The target is a DUF3846 domain-containing protein from Streptomyces klenkii.

Target sequence: MSPLTWGFVLTGGSIGSNVVLVGTGKAPPPGPANQVRSPTNRKRLMTNRILGAVVIPADANRLITLDAIPAPSASAEWLRGKVGGPLELLRLSGERDMWLHGEGKIANLPVNMGATGLALLNGIADVIHGDVVLTGHDGPETVGMTGLQIQRTHAELTLPFRVLFL

Starting binder sequence: MRNALLGAFGAANQNNLDADAVQTFETPEGTVEFTPAAADDDEVEFDVTFTDPDGNTLTARLTLRYLGDDDDDDDDEYVAASFTVL

Structure prediction before any mutation:
Amino acid sequence: MSPLTWGFVLTGGSIGSNVVLVGTGKAPPPGPANQVRSPTNRKRLMTNRILGAVVIPADANRLITLDAIPAPSASAEWLRGKVGGPLELLRLSGERDMWLHGEGKIANLPVNMGATGLALLNGIADVIHGDVVLTGHDGPETVGMTGLQIQRTHAELTLPFRVLFL
Amino acid sequence: MRNALLGAFGAANQNNLDADAVQTFETPEGTVEFTPAAADDDEVEFDVTFTDPDGNTLTARLTLRYLGDDDDDDDDEYVAASFTVL
């Protein structure tokens, strides 16, 4: 029953939890500031490693989703299942990895406009074919992205039209 | 609607979801409402209702499974997060 905790209005500021983390003039009320760490009511995702991945289907009528990624020892098989074939990796900025079908053009997979836009925004001039999966990494291991990485990906997926209107 | 689930995740990430209250946020793709559902020590679920500007809706479930807590794990805390479209 922490009055300052979860849903604590003191999350106010420019944006909920991010703003409270910015802590501009903040002053969480008194002493209980550490209550933000209650394990049973933890809902903060921004700095945490997410064991999920962003899946971007080539078919624009399918939703872009967040799926659970298995442990690193099984991630390559899981990724091959998602892309439907041999893997190719394109490194995006922000320590984000885009996994795609390595022979997608030969296999006549459809163009993935969302993934193509992401690649372009990250300096890769290539047309991406087929479904793709975005993940992070921890050294050599493939893991889910952080909340910040997912948020950046969301912004980039909506930006192609804005970039066109610079 | 295609980006709705990522927009919903962004709202959840930016606003610290409350496991005990219904919350509504605006996203670039439309309006999202989180309704607490199941919760235990390791997992919190929310029913997610997304409504785009044209009035089309999408219902999904956000599942957050916490894999560590403040008992001082050596590494960063990990959360398994996923959507299931309903």

All structures here are computer models, and every effect on binding is predicted from them rather than measured.

## Trial 1

In the L6G+L17F+D41E variant, predicted binding is far weaker than in the working design, at this point the starting sequence. Binder L6, in helix 1, rests against target V54, I64 and H154, while loop residues L17 and D41 make no steady contact. The variant has no reliable pose. Glycine removes a hydrophobic anchor and tends to loosen helices, making L6G the likeliest cause.

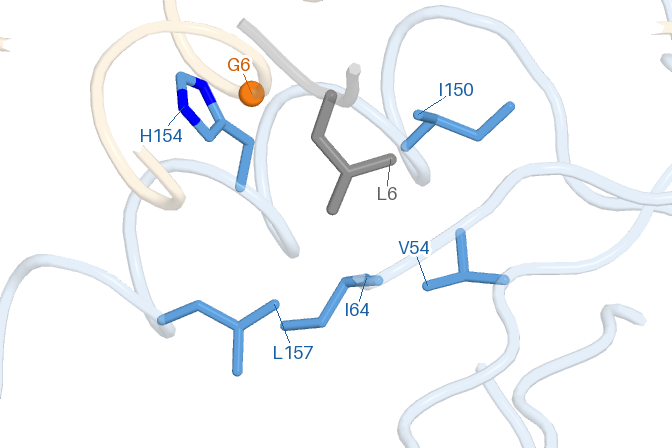
L6G overlaid on the earlier pose near target V54, I64 and H154, with the old side chain gray, the new one orange and target residues blue. Each close-up shows one of several predicted models, with close polar atoms joined by dashes; the text follows the consensus of the predictions, so the two can differ.

## Trial 2

As far as predicted binding goes, L5S+L6S is strongly detrimental. Binder L5 lies against target T65, next to the L6 anchor. With serines, the model cannot place the binder confidently, probably because small polar side chains leave this largely nonpolar surface uncovered.

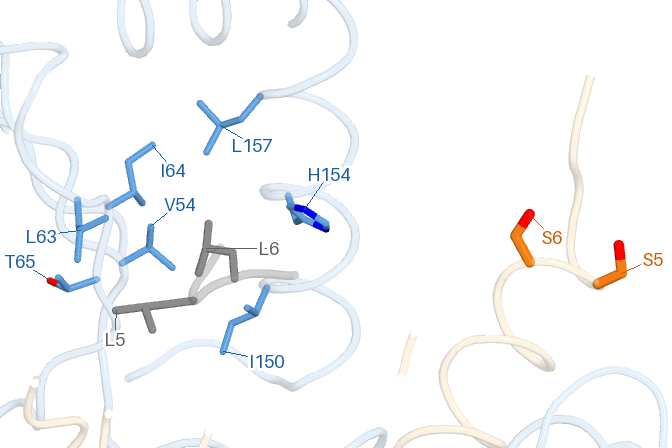
L5S+L6S overlaid on the earlier pose near target V54, I64, T65 and H154.

## Trial 3

Here R2E+L6M+D69E is examined. Predicted binding is greatly diminished. Binder R2 hydrogen-bonds to the backbone of target P57, D59, A60 and R62, whereas loop residue D69 has no steady partner. No dependable pose emerges. Glutamate cannot donate those hydrogen bonds, which may explain the loss, though methionine could also fit the L6 site poorly.

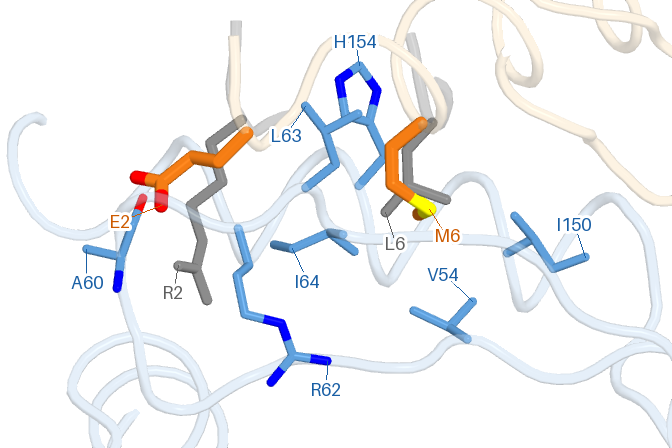
R2E+L6M overlaid on the earlier pose near target V54, A60, R62 and I64.

## Trial 4

Introduced into the binder, F9Y+N16W gives a severely compromised predicted affinity. In helix 1, F9 sits against target L66, G147 and I150; tyrosine loses G147. Loop residue 16, formerly just grazing target V20, now lays tryptophan against target R42 and R44. The binder shifts, and its V79 loses a backbone bond to target R49. Either a buried hydroxyl or the bulky indole could be responsible.

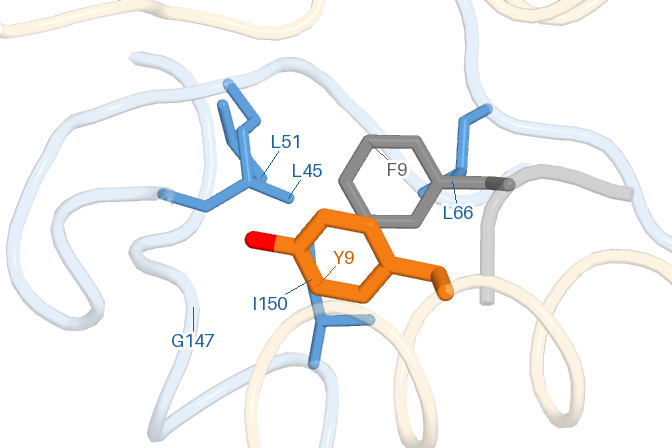
F9Y near target L66, G147 and I150.

## Trial 5

In the A19Y+D20F+E29I variant, the modelled association is much weaker than in the working design. Of these loop residues, A19 brushes target K43, D20 has no steady contact, and E29 hydrogen-bonds to target H154. Isoleucine cannot keep that bond, and the aromatic rings may crowd the target, but the pose is too uncertain to tell.

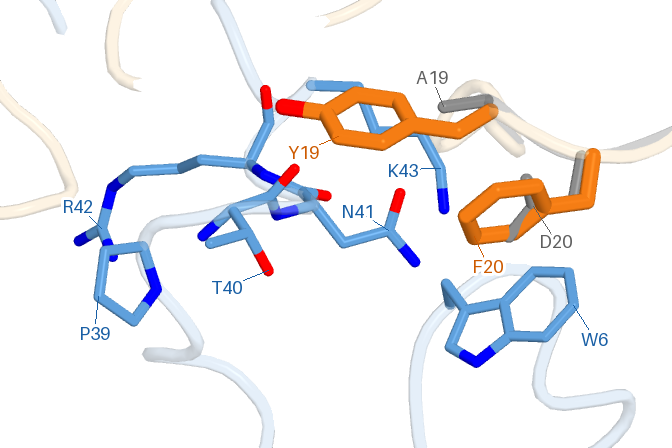
A19Y+D20F overlaid on the earlier pose near target N41, R42 and K43.

## Trial 6

For predicted binding, E29N+D70E+A81N is highly detrimental. Binder N29 keeps the hydrogen bond to target H154 but no longer lies against it, and position 70 stays uninvolved. In strand 5, A81 lightly touches target I50, G52, L66 and D67, while asparagine only grazes target A68. Asparagine may suit this tight spot poorly: the binder shifts, and its R2 loses bonds to target D59 and A60.

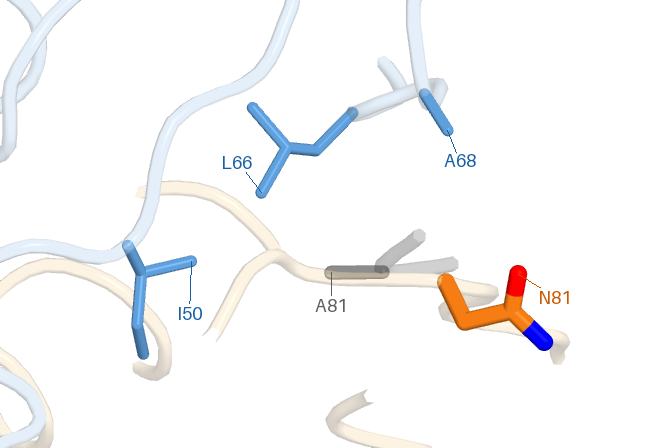
A81N near target I50, L66 and A68.

## Trial 7

This trial examines N16T+D18N+A80L. Predicted binding is essentially unaffected. Binder T16 gains contact with target R44 and L45, N18 brushes target K43, and L80 in strand 5 reaches target L66 and D67. Losses seem to offset these gains, as binder F9 leaves target G147 and binder Y66 leaves target K43. The working design is unchanged.

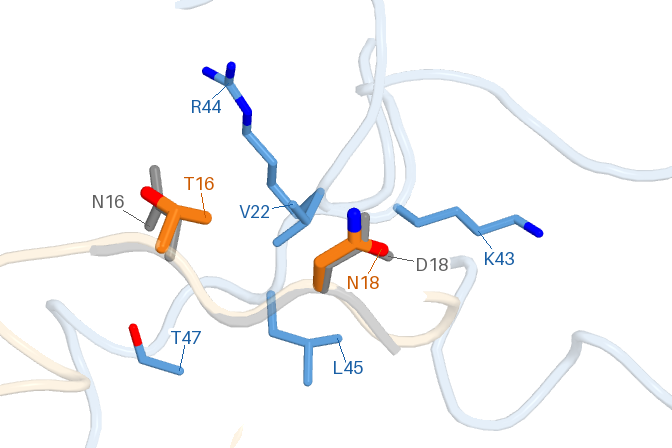
N16T+D18N near target K43, R44 and L45, with the old binder overlaid on the new pose.

## Trial 8

Placed in the binder, D18E+E29K+E77Y gives a sharply reduced predicted affinity. Among these loop positions, D18 has no steady partner, E29 bonds to target H154, and E77 skims target R49. The variant finds no trustworthy pose. Losing acidic side chains at 29 and 77 may hurt against this arginine-rich site.

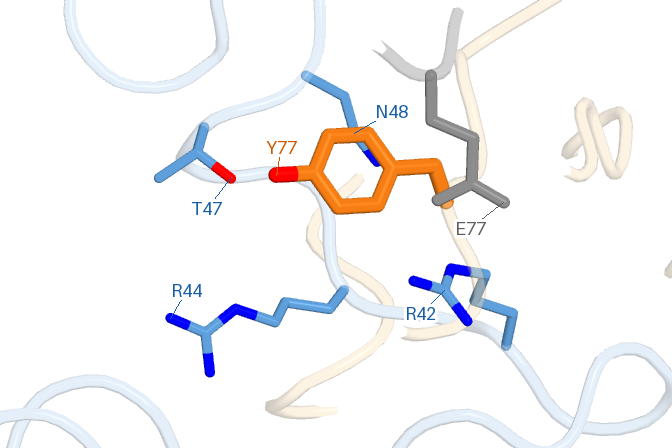
E77Y overlaid on the earlier pose near target R42, R44, T47 and N48.

## Trial 9

In the F9Y+L17D+Y66F variant, computed binding is far weaker than in the working design. Position 9 again gains a hydroxyl, uninvolved L17 becomes charged, and Y66 in strand 4 loses the hydroxyl that can bond to the backbone of target K43. The pose is unresolved. This second loss with F9Y casts suspicion on it without isolating it.

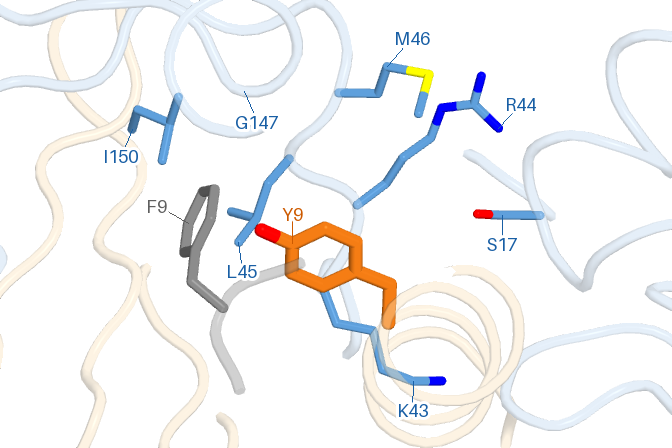
F9Y overlaid on the earlier pose near target M46, G147 and I150.

## Trial 10

Where predicted binding is concerned, N13M+E77H+V79E is detrimental. In helix 1, M13 turns glancing contacts into packing against target T47, N48, I50 and G147, and H77 hydrogen-bonds to target R49. However, V79 in strand 5 pairs with the backbone of target R49 and L51, and E79 does not. Glutamate favors strands less than valine, and the disturbed pairing plausibly outweighs the gains.

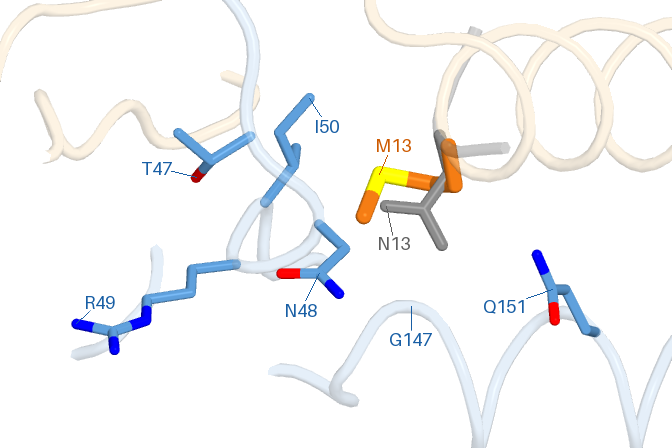
N13M near target T47, N48, I50 and G147, with the old binder overlaid on the new pose.

## Trial 11

Here N16G+Q23E is examined. Predicted binding is enhanced. Binder G16 makes a backbone hydrogen bond to target R44, and E23 in strand 1 forms a salt bridge with that arginine, where glutamine had no steady contact. Glycine's flexibility may let the loop settle, since binder N15 and L17 also gain backbone bonds, to target R44 and L45 respectively. Both mutations enter the working design.

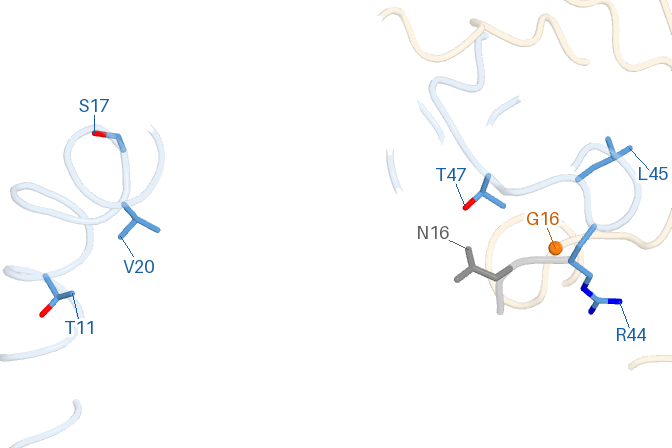
N16G near target V20, R44 and L45.

## Trial 12

Introduced into the binder, N13T+L17W+E77Q leaves predicted affinity badly compromised. Binder N13 now has a backbone bond to target T47, which threonine trades for contact with target G147. Q77 loses the salt bridge between E77 and target R42. W17 keeps its backbone bond and adds packing on target L45 and T47, but its bulk may displace helix 1, as binder F9 leaves target G147 and I150.

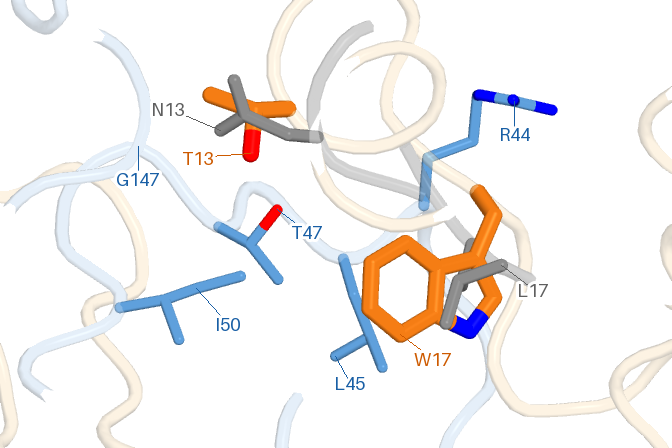
N13T+L17W near target L45, T47 and G147, with the old binder overlaid on the new pose.

## Trial 13

In the Y66F+Y78D variant, predicted binding is stronger than in the working design. Binder Y78 in strand 5 lies against target R49 and L51; aspartate keeps the L51 contact and forms a salt bridge with R49. Position 66 exchanges packing on target R42 for light contact with target L45 and N48. The new charge pair is a plausible source of the gain. Both mutations are kept.

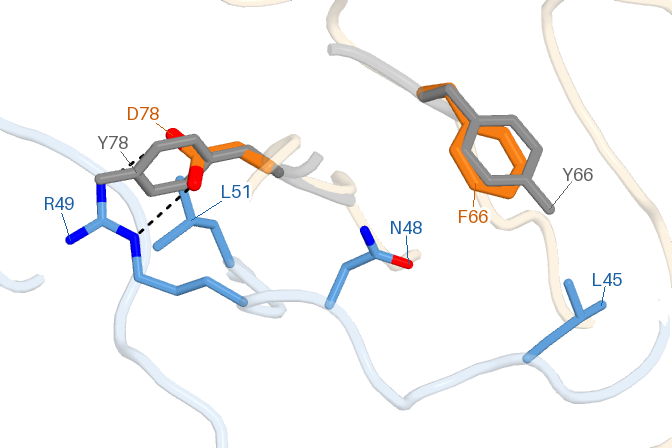
Y66F+Y78D near target L45, N48, R49 and L51, with the old binder overlaid on the new pose.

## Trial 14

As far as modelled binding goes, F9L+E23Q is detrimental. Binder L9 retains target I50, L66 and I150 but misses M46 and G147, which phenylalanine reaches. Q23 gives up the salt bridge to target R44. Reduced packing and the lost charge may both matter, and a new salt bridge from binder D20 to target R42 does not compensate.

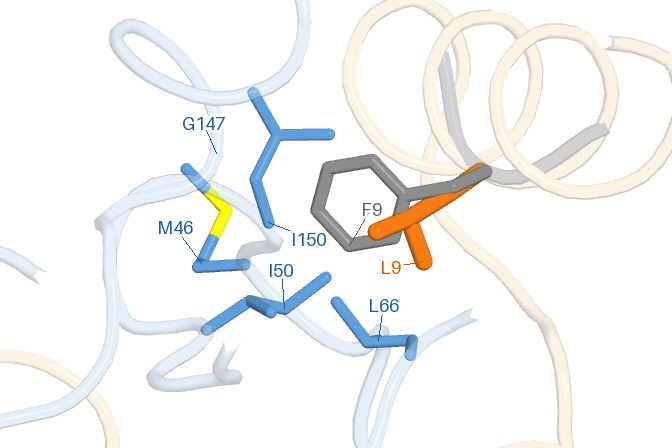
F9L near target M46, I50, L66, G147 and I150.

## Trial 15

This trial examines G10L+L17F+A19I. Predicted binding is enhanced. Where G10 has no steady contact, leucine covers target I150, Q151 and H154, and probably steadies helix 1 too. Binder F17 moves from target M46 onto L45 and I50, and I19 from target L45 onto K43, both keeping their backbone bonds. Added nonpolar burial likely helps, and L17F is evidently tolerable here despite trial 1. All three are carried forward.

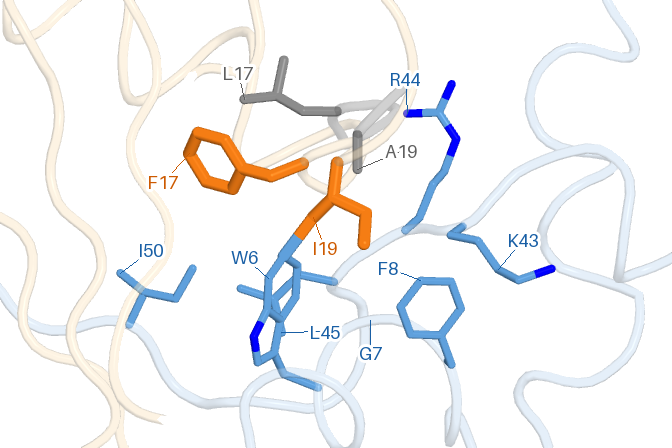
L17F+A19I near target K43, R44, L45 and I50.

## Trial 16

Placed in the binder, L10P+D41N gives a much lower predicted affinity. Binder P10 keeps only target Q151, losing I150 and H154, while position 41 makes no steady contact either way. Proline is the probable cause, as it both removes packing and disrupts helices.

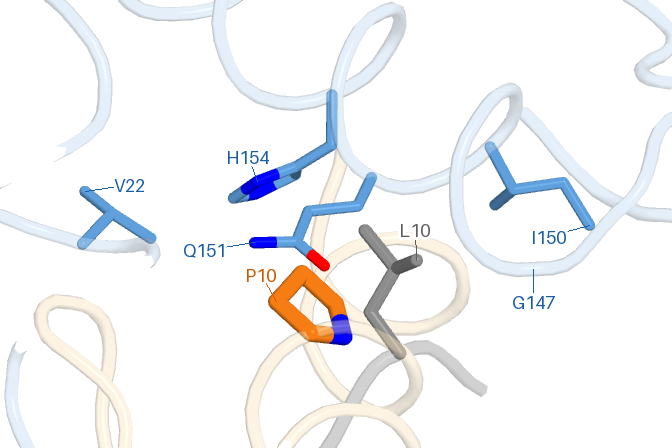
L10P near target I150, Q151 and H154.

## Trial 17

In the L64I+F66Y variant, predicted binding is weaker than in the working design. In strand 4, I64 gains packing on target L45, while Y66 nearly loses the contact that F66 makes there. Hydrogen bonds from binder E29 to target H154 and binder D75 to target T47 disappear. The hydroxyl may suit this nonpolar spot poorly, but the contacts do not settle which mutation matters.

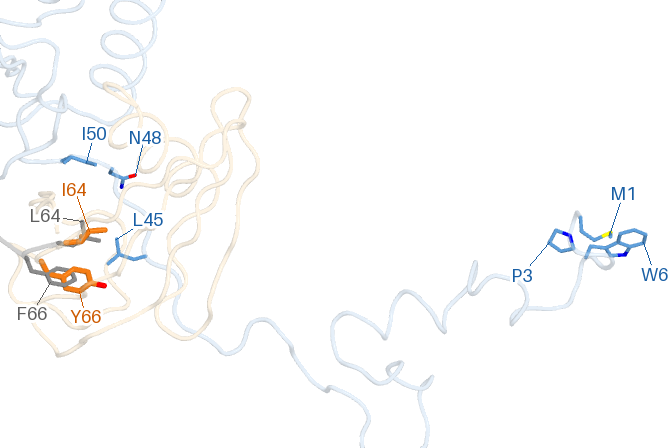
L64I+F66Y near target L45, N48 and I50.

## What the target wants

The best design is that of trial 15, carrying G10L+N16G+L17F+A19I+Q23E+Y66F+Y78D. Its modelled interface is confident, and its predicted binding is far better than at the start.

Final binder sequence: MRNALLGAFLAANQNGFDIDAVETFETPEGTVEFTPAAADDDEVEFDVTFTDPDGNTLTARLTLRFLGDDDDDDDDEDVAASFTVL

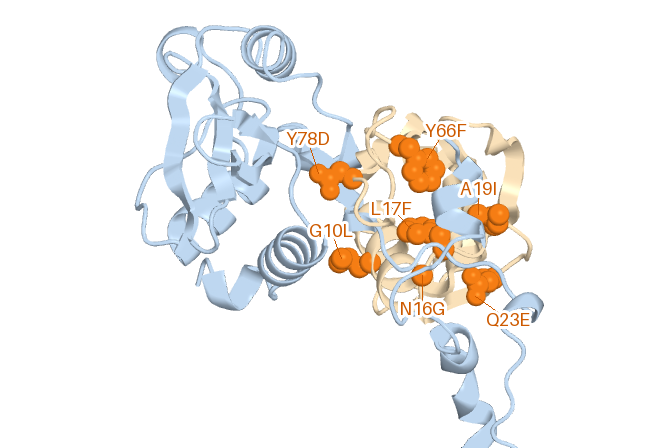
The final complex, with the target pale blue, the binder pale orange and side chains that differ from the start as orange spheres.

Since mutations were tested in groups, individual preferences are inferences. The predictions favor a hydrophobic face on helix 1, with binder L6, F9 and L10 covering target I50, V54, I64, L66, I150 and H154. They also favor arginine at binder position 2 to bond with the backbone of the target's P57–R62 loop.

Backbone pairing is the second theme. Binder V79, A81 and F83 bond to target R49, L51 and L66, while binder G16, F17 and I19 follow target K43–L45. Phenylalanines at binder 17 and 66 cover target L45.

Acidic side chains suit the target's arginines: binder D18 pairs with R42, E23 with R44 and D78 with R49. Binder E29 adds a hydrogen bond to target H154.

The predictions argue against small or polar replacements for the helix anchors, proline at 10, charge reversal at 2 or 29, tryptophan at 16 or 17, and polar substitutions at 79 or 81.